# Reshaping a nanobody against a DUF3489 domain-containing protein

The target is a DUF3489 domain-containing protein from Hyphomicrobiales.

Target sequence: MPKFTRHQSKTKSLSRKSGGPSLTKTDGLLKLLARPGGATIDELAKAAGWQLHSVRGFLAGHVRKKLGLSLSSEKAPGSDRRYSIK

Starting nanobody, numbered sequentially along the chain: QVQLQESGGGLVQAGGSLRLSCAASGSAASFLLMTWYRQAPGKQREWVATMNSRGITRYASSVEGRFTLSRDNAKNTVYLQMNSLKPEDTAVYYCNLLGRGAFYWGQGTQVTVSS

All structures and binding effects described here are predicted by computer, not measured at the bench.

## 1. L98T and G99I

The starting nanobody is the first reference, the design a mutant has to beat. In its CDR3, L98 rests against target A34, which G99 only grazes.

Against the reference, this mutant likely loses on binding. It has no reliable docked position, so its contacts cannot be read. Threonine offers less nonpolar surface than leucine, and isoleucine restricts a backbone that glycine leaves flexible, so either could be responsible.

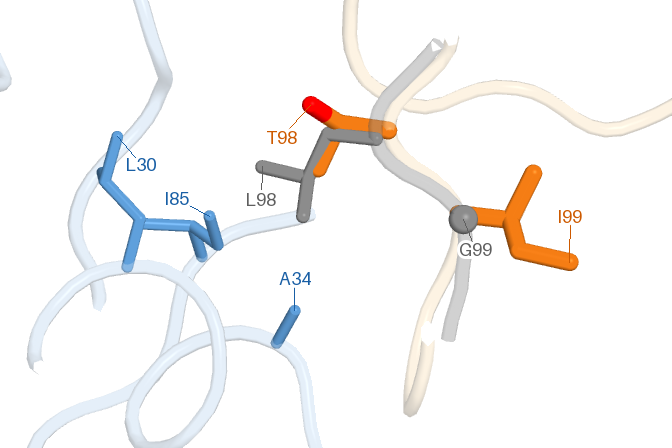
L98T and G99I on the reference pose near target L30, A34 and I85, with old side chains gray, new ones orange and target residues blue. Throughout, dashed lines are the polar contacts of just the one model drawn; the text goes by what most predictions agree on, which may be fewer bonds.

## 2. L32F, T50V and R58W

L32 in CDR1 lies against target A34, I85 and K86. In CDR2, T50 touches target L67, while R58 leans on target K66 and hydrogen-bonds to the backbone of K65.

The mutant's predicted affinity is maintained, and the reference stays. F32 keeps leucine's partners, V50 has no lasting contact, and W58 covers target K66 and L67 without the hydrogen bond. As the pose shifts, binder R100 reaches target P36 and bonds to the A34 backbone, but binder N52 loses its bond to target G68. Gains and losses appear to cancel.

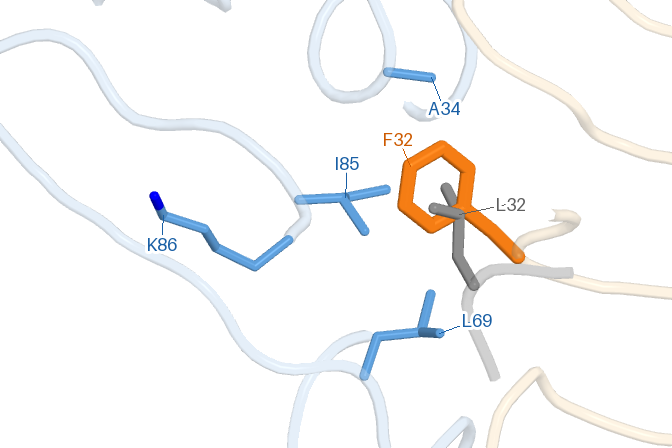
L32F with target A34, L69, I85 and K86.

## 3. L33R and R54Y

Binder L33, in CDR1, sits against target L67 and L69. R54 in CDR2 hydrogen-bonds to target S70.

This variant of the reference is predicted to be a weaker binder, and its placement is uncertain. A charge beside the target's leucines may be costly, as may giving up arginine's hydrogen bond.

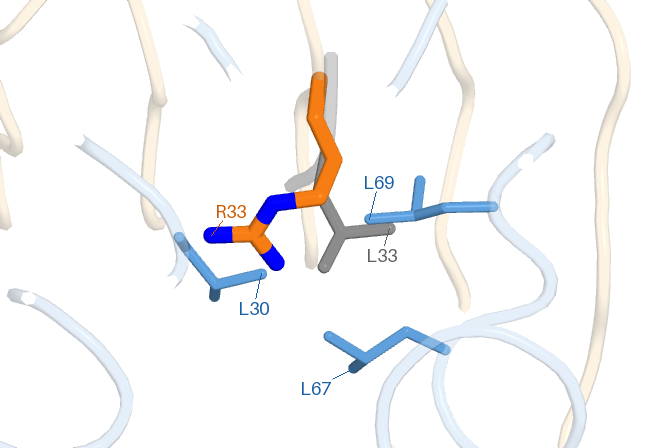
L33R with target L30, L67 and L69.

## 4. L33I and G101L

Binder L33, the neighbour of target L67 and L69, becomes its isomer. G101 in CDR3 only brushes target K31, A34 and R35.

These replacements leave the nanobody an equally good binder in the model and are not kept. In a shifted pose, I33 touches only target L69, L101 meets target P36, and binder L32 slips off target K86. The nonpolar contact seems to be redistributed without net benefit.

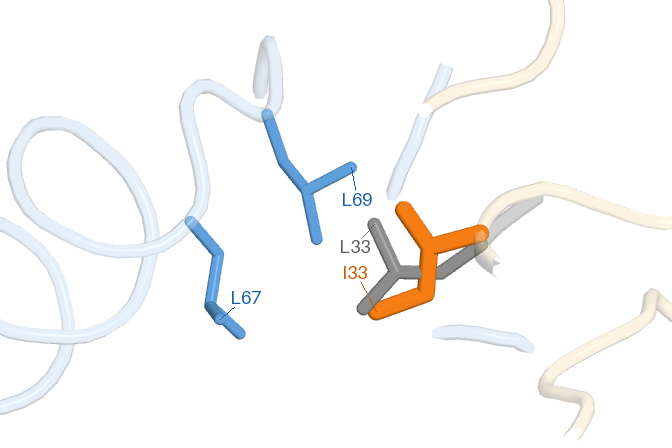
L33I with target L67 and L69.

## 5. A28F

A28 lies in CDR1 and has no consistent contact with the target.

Against the reference, A28F likely ties on binding and is set aside. F28 finds no regular partner either, and a large nonpolar ring presumably adds little without a surface to cover.

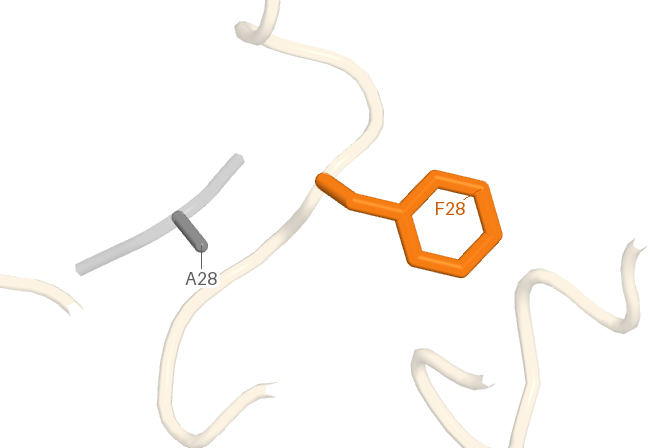
A28F, overlaid on the mutant's pose, with no target residue close enough to be drawn.

## 6. L33F and N52G

Binder L33 contacts target L67 and L69, while N52 in CDR2 hydrogen-bonds to the backbone of G68 between them.

The mutant's computed affinity decreases, and no dependable pose emerges. Glycine has no side chain to make asparagine's bond, and phenylalanine may crowd the same stretch of the target.

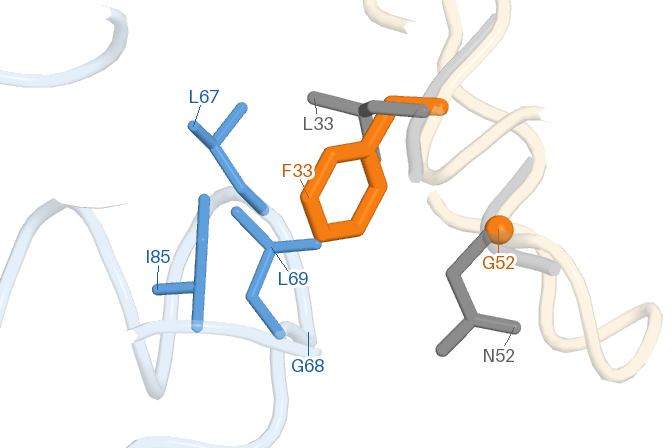
L33F and N52G on the reference pose near target L67, G68, L69 and I85.

## 7. L32M, L33F and T50F

Binder L32 covers target A34, I85 and K86. Binder L33 and T50 share target L67, with L33 also reaching L69.

The mutant is expected to bind more weakly than the reference, and the model cannot place it with confidence. Two new rings may be too much bulk around target L67, though the flexible methionine could also contribute.

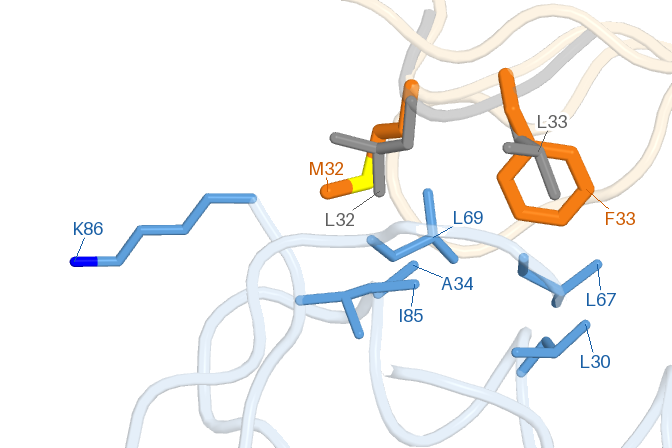
L32M and L33F with target L30, A34, L67, L69, I85 and K86.

## 8. L33K, T50D and L98M

Binder L33 and T50 both meet target L67, and binder L98 meets target A34.

The replacements leave the nanobody a weaker predicted binder with no settled pose. Lysine and aspartate bring charges to a nonpolar patch, where shedding their water is probably expensive. The effect of L98M cannot be separated from theirs.

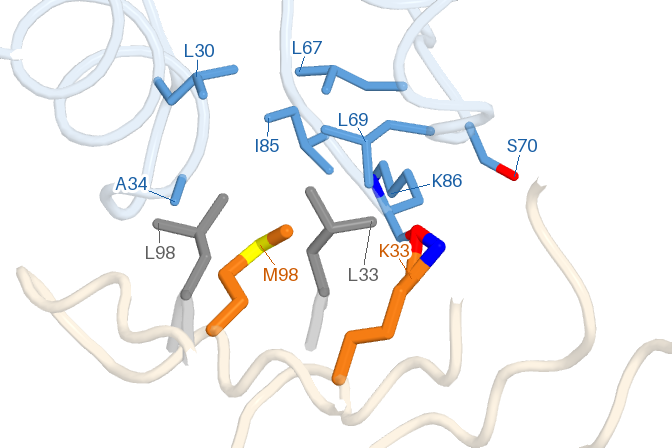
L98M and L33K with target L30, A34, L67, L69, I85 and K86.

## 9. L98G and R100G

In CDR3, L98 presses on target A34, while R100 makes only glancing contact with it.

This pair likely loses to the reference on binding, and its docking is unresolved. Removing both side chains takes away leucine's packing and creates a run of glycines from binder position 98 to 101, which may leave the loop too floppy.

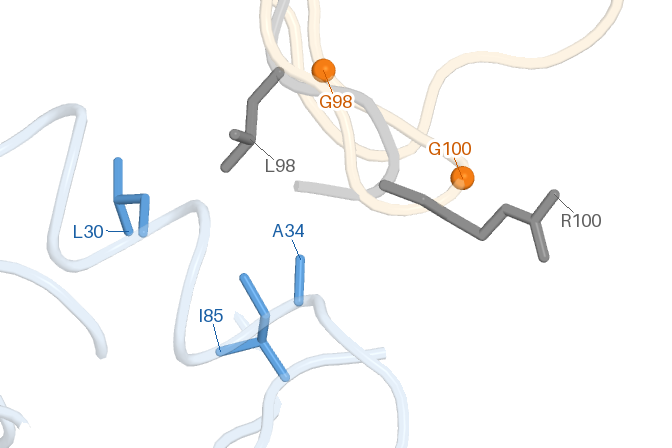
L98G and R100G with target L30, A34 and I85.

## 10. L33A, L98F and F103R

Binder L33 touches target L67 and L69, and binder L98 touches target A34. F103 in CDR3 lies along a target helix at D27, L30 and K31.

The mutant's modelled affinity decreases, with no trustworthy pose to explain why. Phenylalanine may fit poorly in leucine's place, or arginine may be repelled by target K31 despite the nearby D27. L33A also removes packing surface.

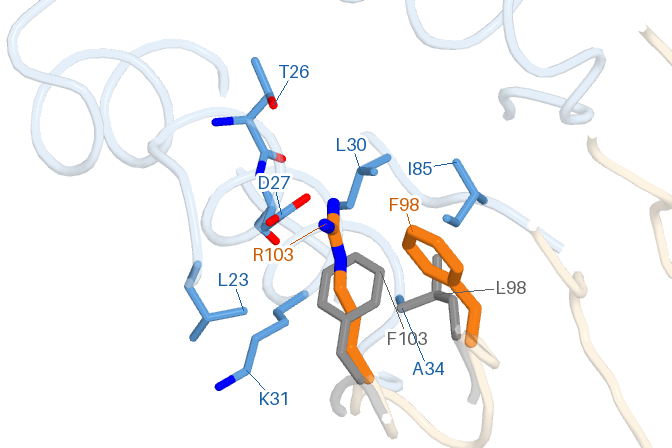
F103R and L98F on the reference pose near target L23, D27, L30, K31, A34 and I85.

## 11. A28I and R58S

Binder A28 has no stable partner on the target. Binder R58 bonds to the backbone of target K65 and lies against K66.

This variant is predicted to be a stronger binder and becomes the reference, carrying both replacements forward. I28 makes no lasting contact, and S58 only skims target K66, so new contacts do not explain the gain. Removing a positive charge beside lysines might help, but R58W also removed it, in a mutant that only tied.

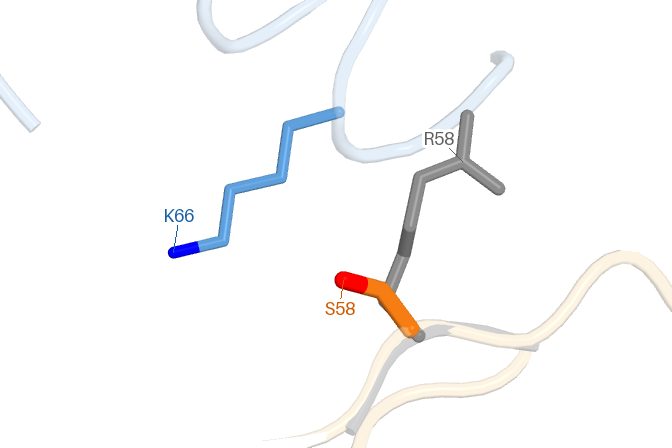
R58S with target K66, overlaid on the mutant's pose.

## 12. L33G, T57L and G99Q

Binder L33 rests on target L67 and L69. T57 in CDR2 has no regular target contact, and G99 in CDR3 grazes target A34.

The replacements leave the nanobody a stronger binder in the prediction, and all three enter the new reference. G33 hardly reaches target L69, L57 has no lasting partner, and Q99 still only grazes target A34.

The pose shifts, however. Framework R45 forms a salt bridge with target D27, framework W47 meets target L67, and binder N52 settles against target L69. N52 gives up a bond to the target L67 backbone, and binder L98 leaves target L30. The gain may come from this reseating, though no single replacement can be credited.

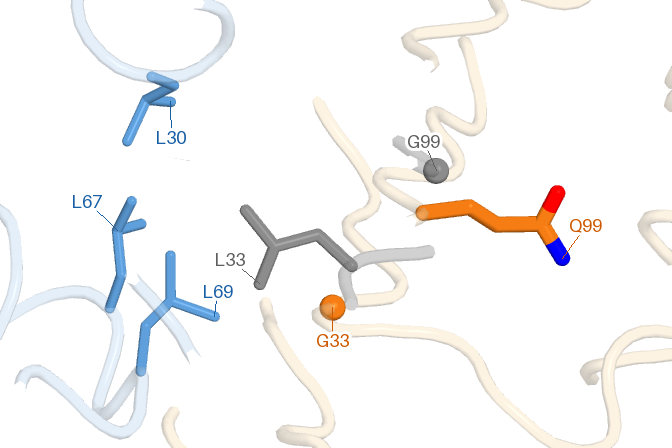
L33G and G99Q with target L30, L67 and L69.

## 13. G33R, N52S and F103Y

Binder G33 has only fleeting contact with target L69. Binder N52 rests on that leucine and bonds to the target G68 backbone, while F103 now touches target L23, D27 and K31.

Against the reference, this mutant likely loses heavily on binding, and it lacks a credible pose. Arginine again brings bulk and charge to the target's leucines, serine may be too short for asparagine's bond, and tyrosine enlarges an already large ring.

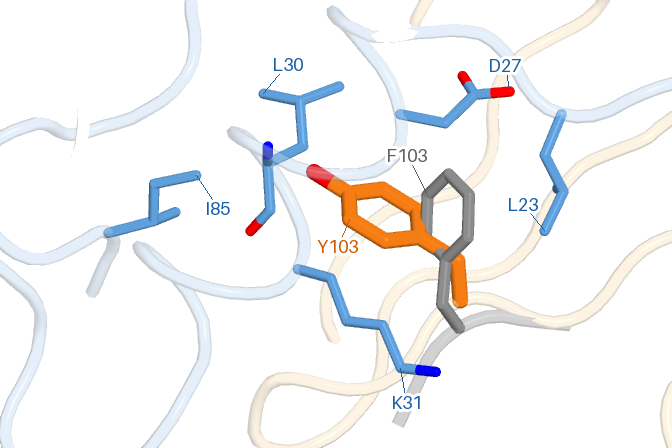
F103Y on the reference pose near target L23, D27, L30, K31 and I85.

## 14. L32M, L98P and R100Y

Binder L32 contacts target A34, I85 and K86, and L98 shares A34 and I85. Binder R100 now hydrogen-bonds to the backbones of target A34 and I85 and lies along R35 and P36.

Predicted affinity decreases sharply, and the mutant cannot be placed reliably. Proline may distort CDR3, and tyrosine is unlikely to reproduce arginine's hydrogen bonding. Methionine's share is unknown.

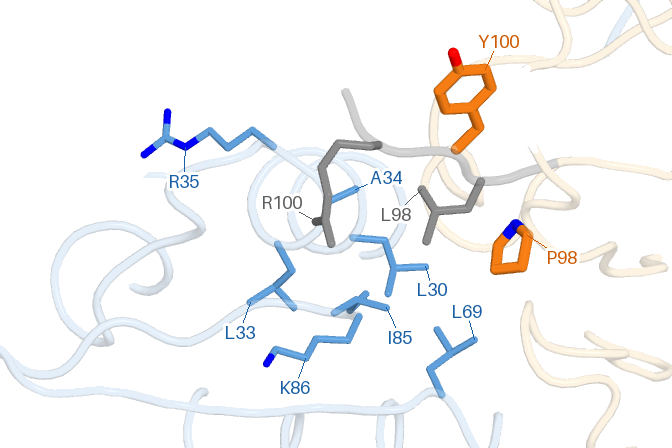
R100Y and L98P on the reference pose near target L30, A34, R35, I85 and K86.

## 15. L32P, G101E and F103Y

Binder L32 sits on target A34, I85 and K86, and G101 now makes a backbone-to-backbone hydrogen bond with target A34. Binder F103 meets target L23, D27 and K31.

The mutant is expected to be a much weaker binder than the reference, with no well-defined pose. Proline could bend CDR1 away from its partners, glutamate could disturb a backbone shape that glycine permits, and tyrosine could crowd the target helix.

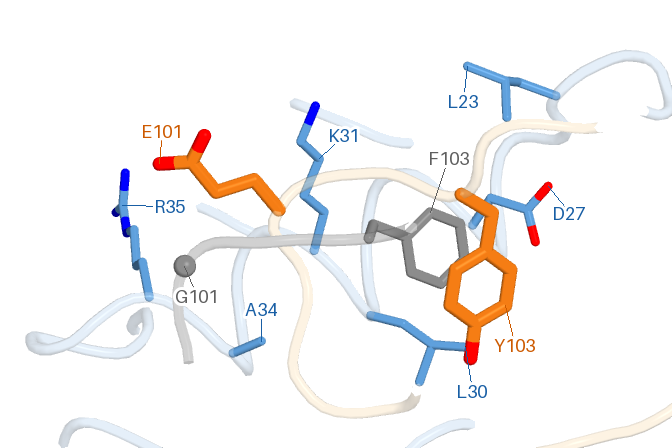
F103Y and G101E on the reference pose near target L23, D27, K31, A34 and R35.

## 16. F103S

The ring of binder F103 lies against target L23, D27 and K31.

F103S leaves the nanobody a far stronger predicted binder and is kept. S103 has no persistent target contact, but framework W105 now reaches target L23. Because the replacement comes alone, the gain belongs to it. The ring probably obstructed a better fit, which is consistent with the losses of mutants carrying bulky arginine or tyrosine here.

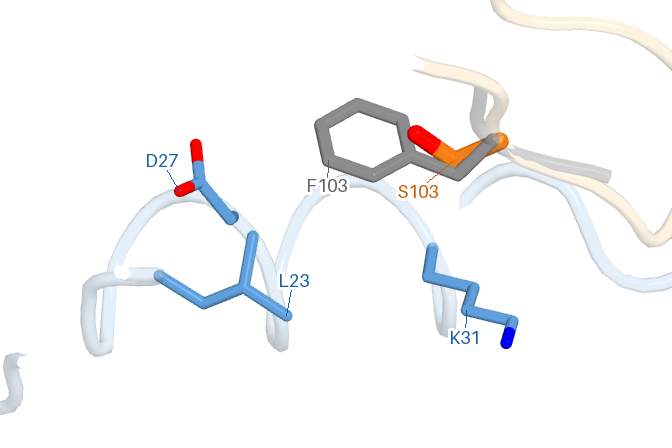
F103S with target L23, D27 and K31.

## The resulting design

The best design carries A28I, L33G, T57L, R58S, G99Q and F103S. It is predicted to bind far better than the starting nanobody, with a confidently modelled interface.

Final sequence: QVQLQESGGGLVQAGGSLRLSCAASGSIASFLGMTWYRQAPGKQREWVATMNSRGILSYASSVEGRFTLSRDNAKNTVYLQMNSLKPEDTAVYYCNLLQRGASYWGQGTQVTVSS

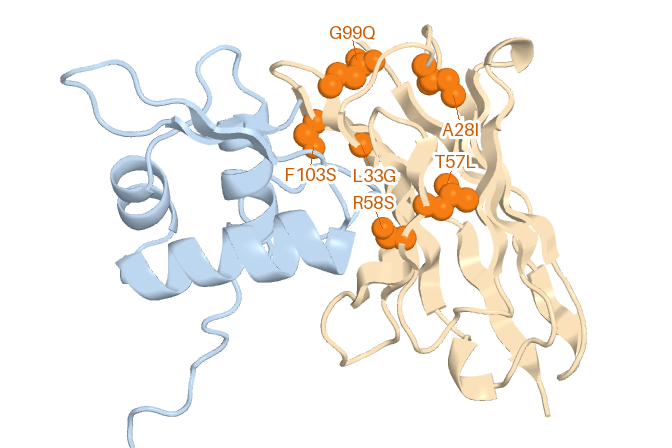
The whole final complex, with the target pale blue, the binder pale orange and the side chains that differ from the start as orange spheres.

## What this target wants from a binder

The predictions favor nonpolar cover for target A34 and I85. Binder L32 reaches both, and a mutant with phenylalanine there tied. Binder L98 rests on A34, and every mutant replacing it lost, though always with other changes. Nearby, the target's backbone takes hydrogen bonds from binder R100 at A34 and I85, G101 at A34, and S53 at K86. R100 holds its place despite the like charge of target K86.

Around target K66 to L69, the models favor W47 and T50 for packing and N52 for its bond to the G68 backbone. The best design has small residues at binder positions 33 and 58, although neither was changed alone. Mutants with charged or aromatic side chains at 33 or 50 all fared worse.

The framework carries the rest. Binder R45 pairs with target D27, W105 covers target P21, L23 and D27, and Y94 and Q107 meet the target loop from G19 to P21. The clearest preference is for small serine over phenylalanine at binder position 103. Overall, the predictions favor keeping the backbone hydrogen bonds and leaving room for the framework, while avoiding bulk at 103, charge against the target's leucines and, more tentatively, proline at 32 or 98.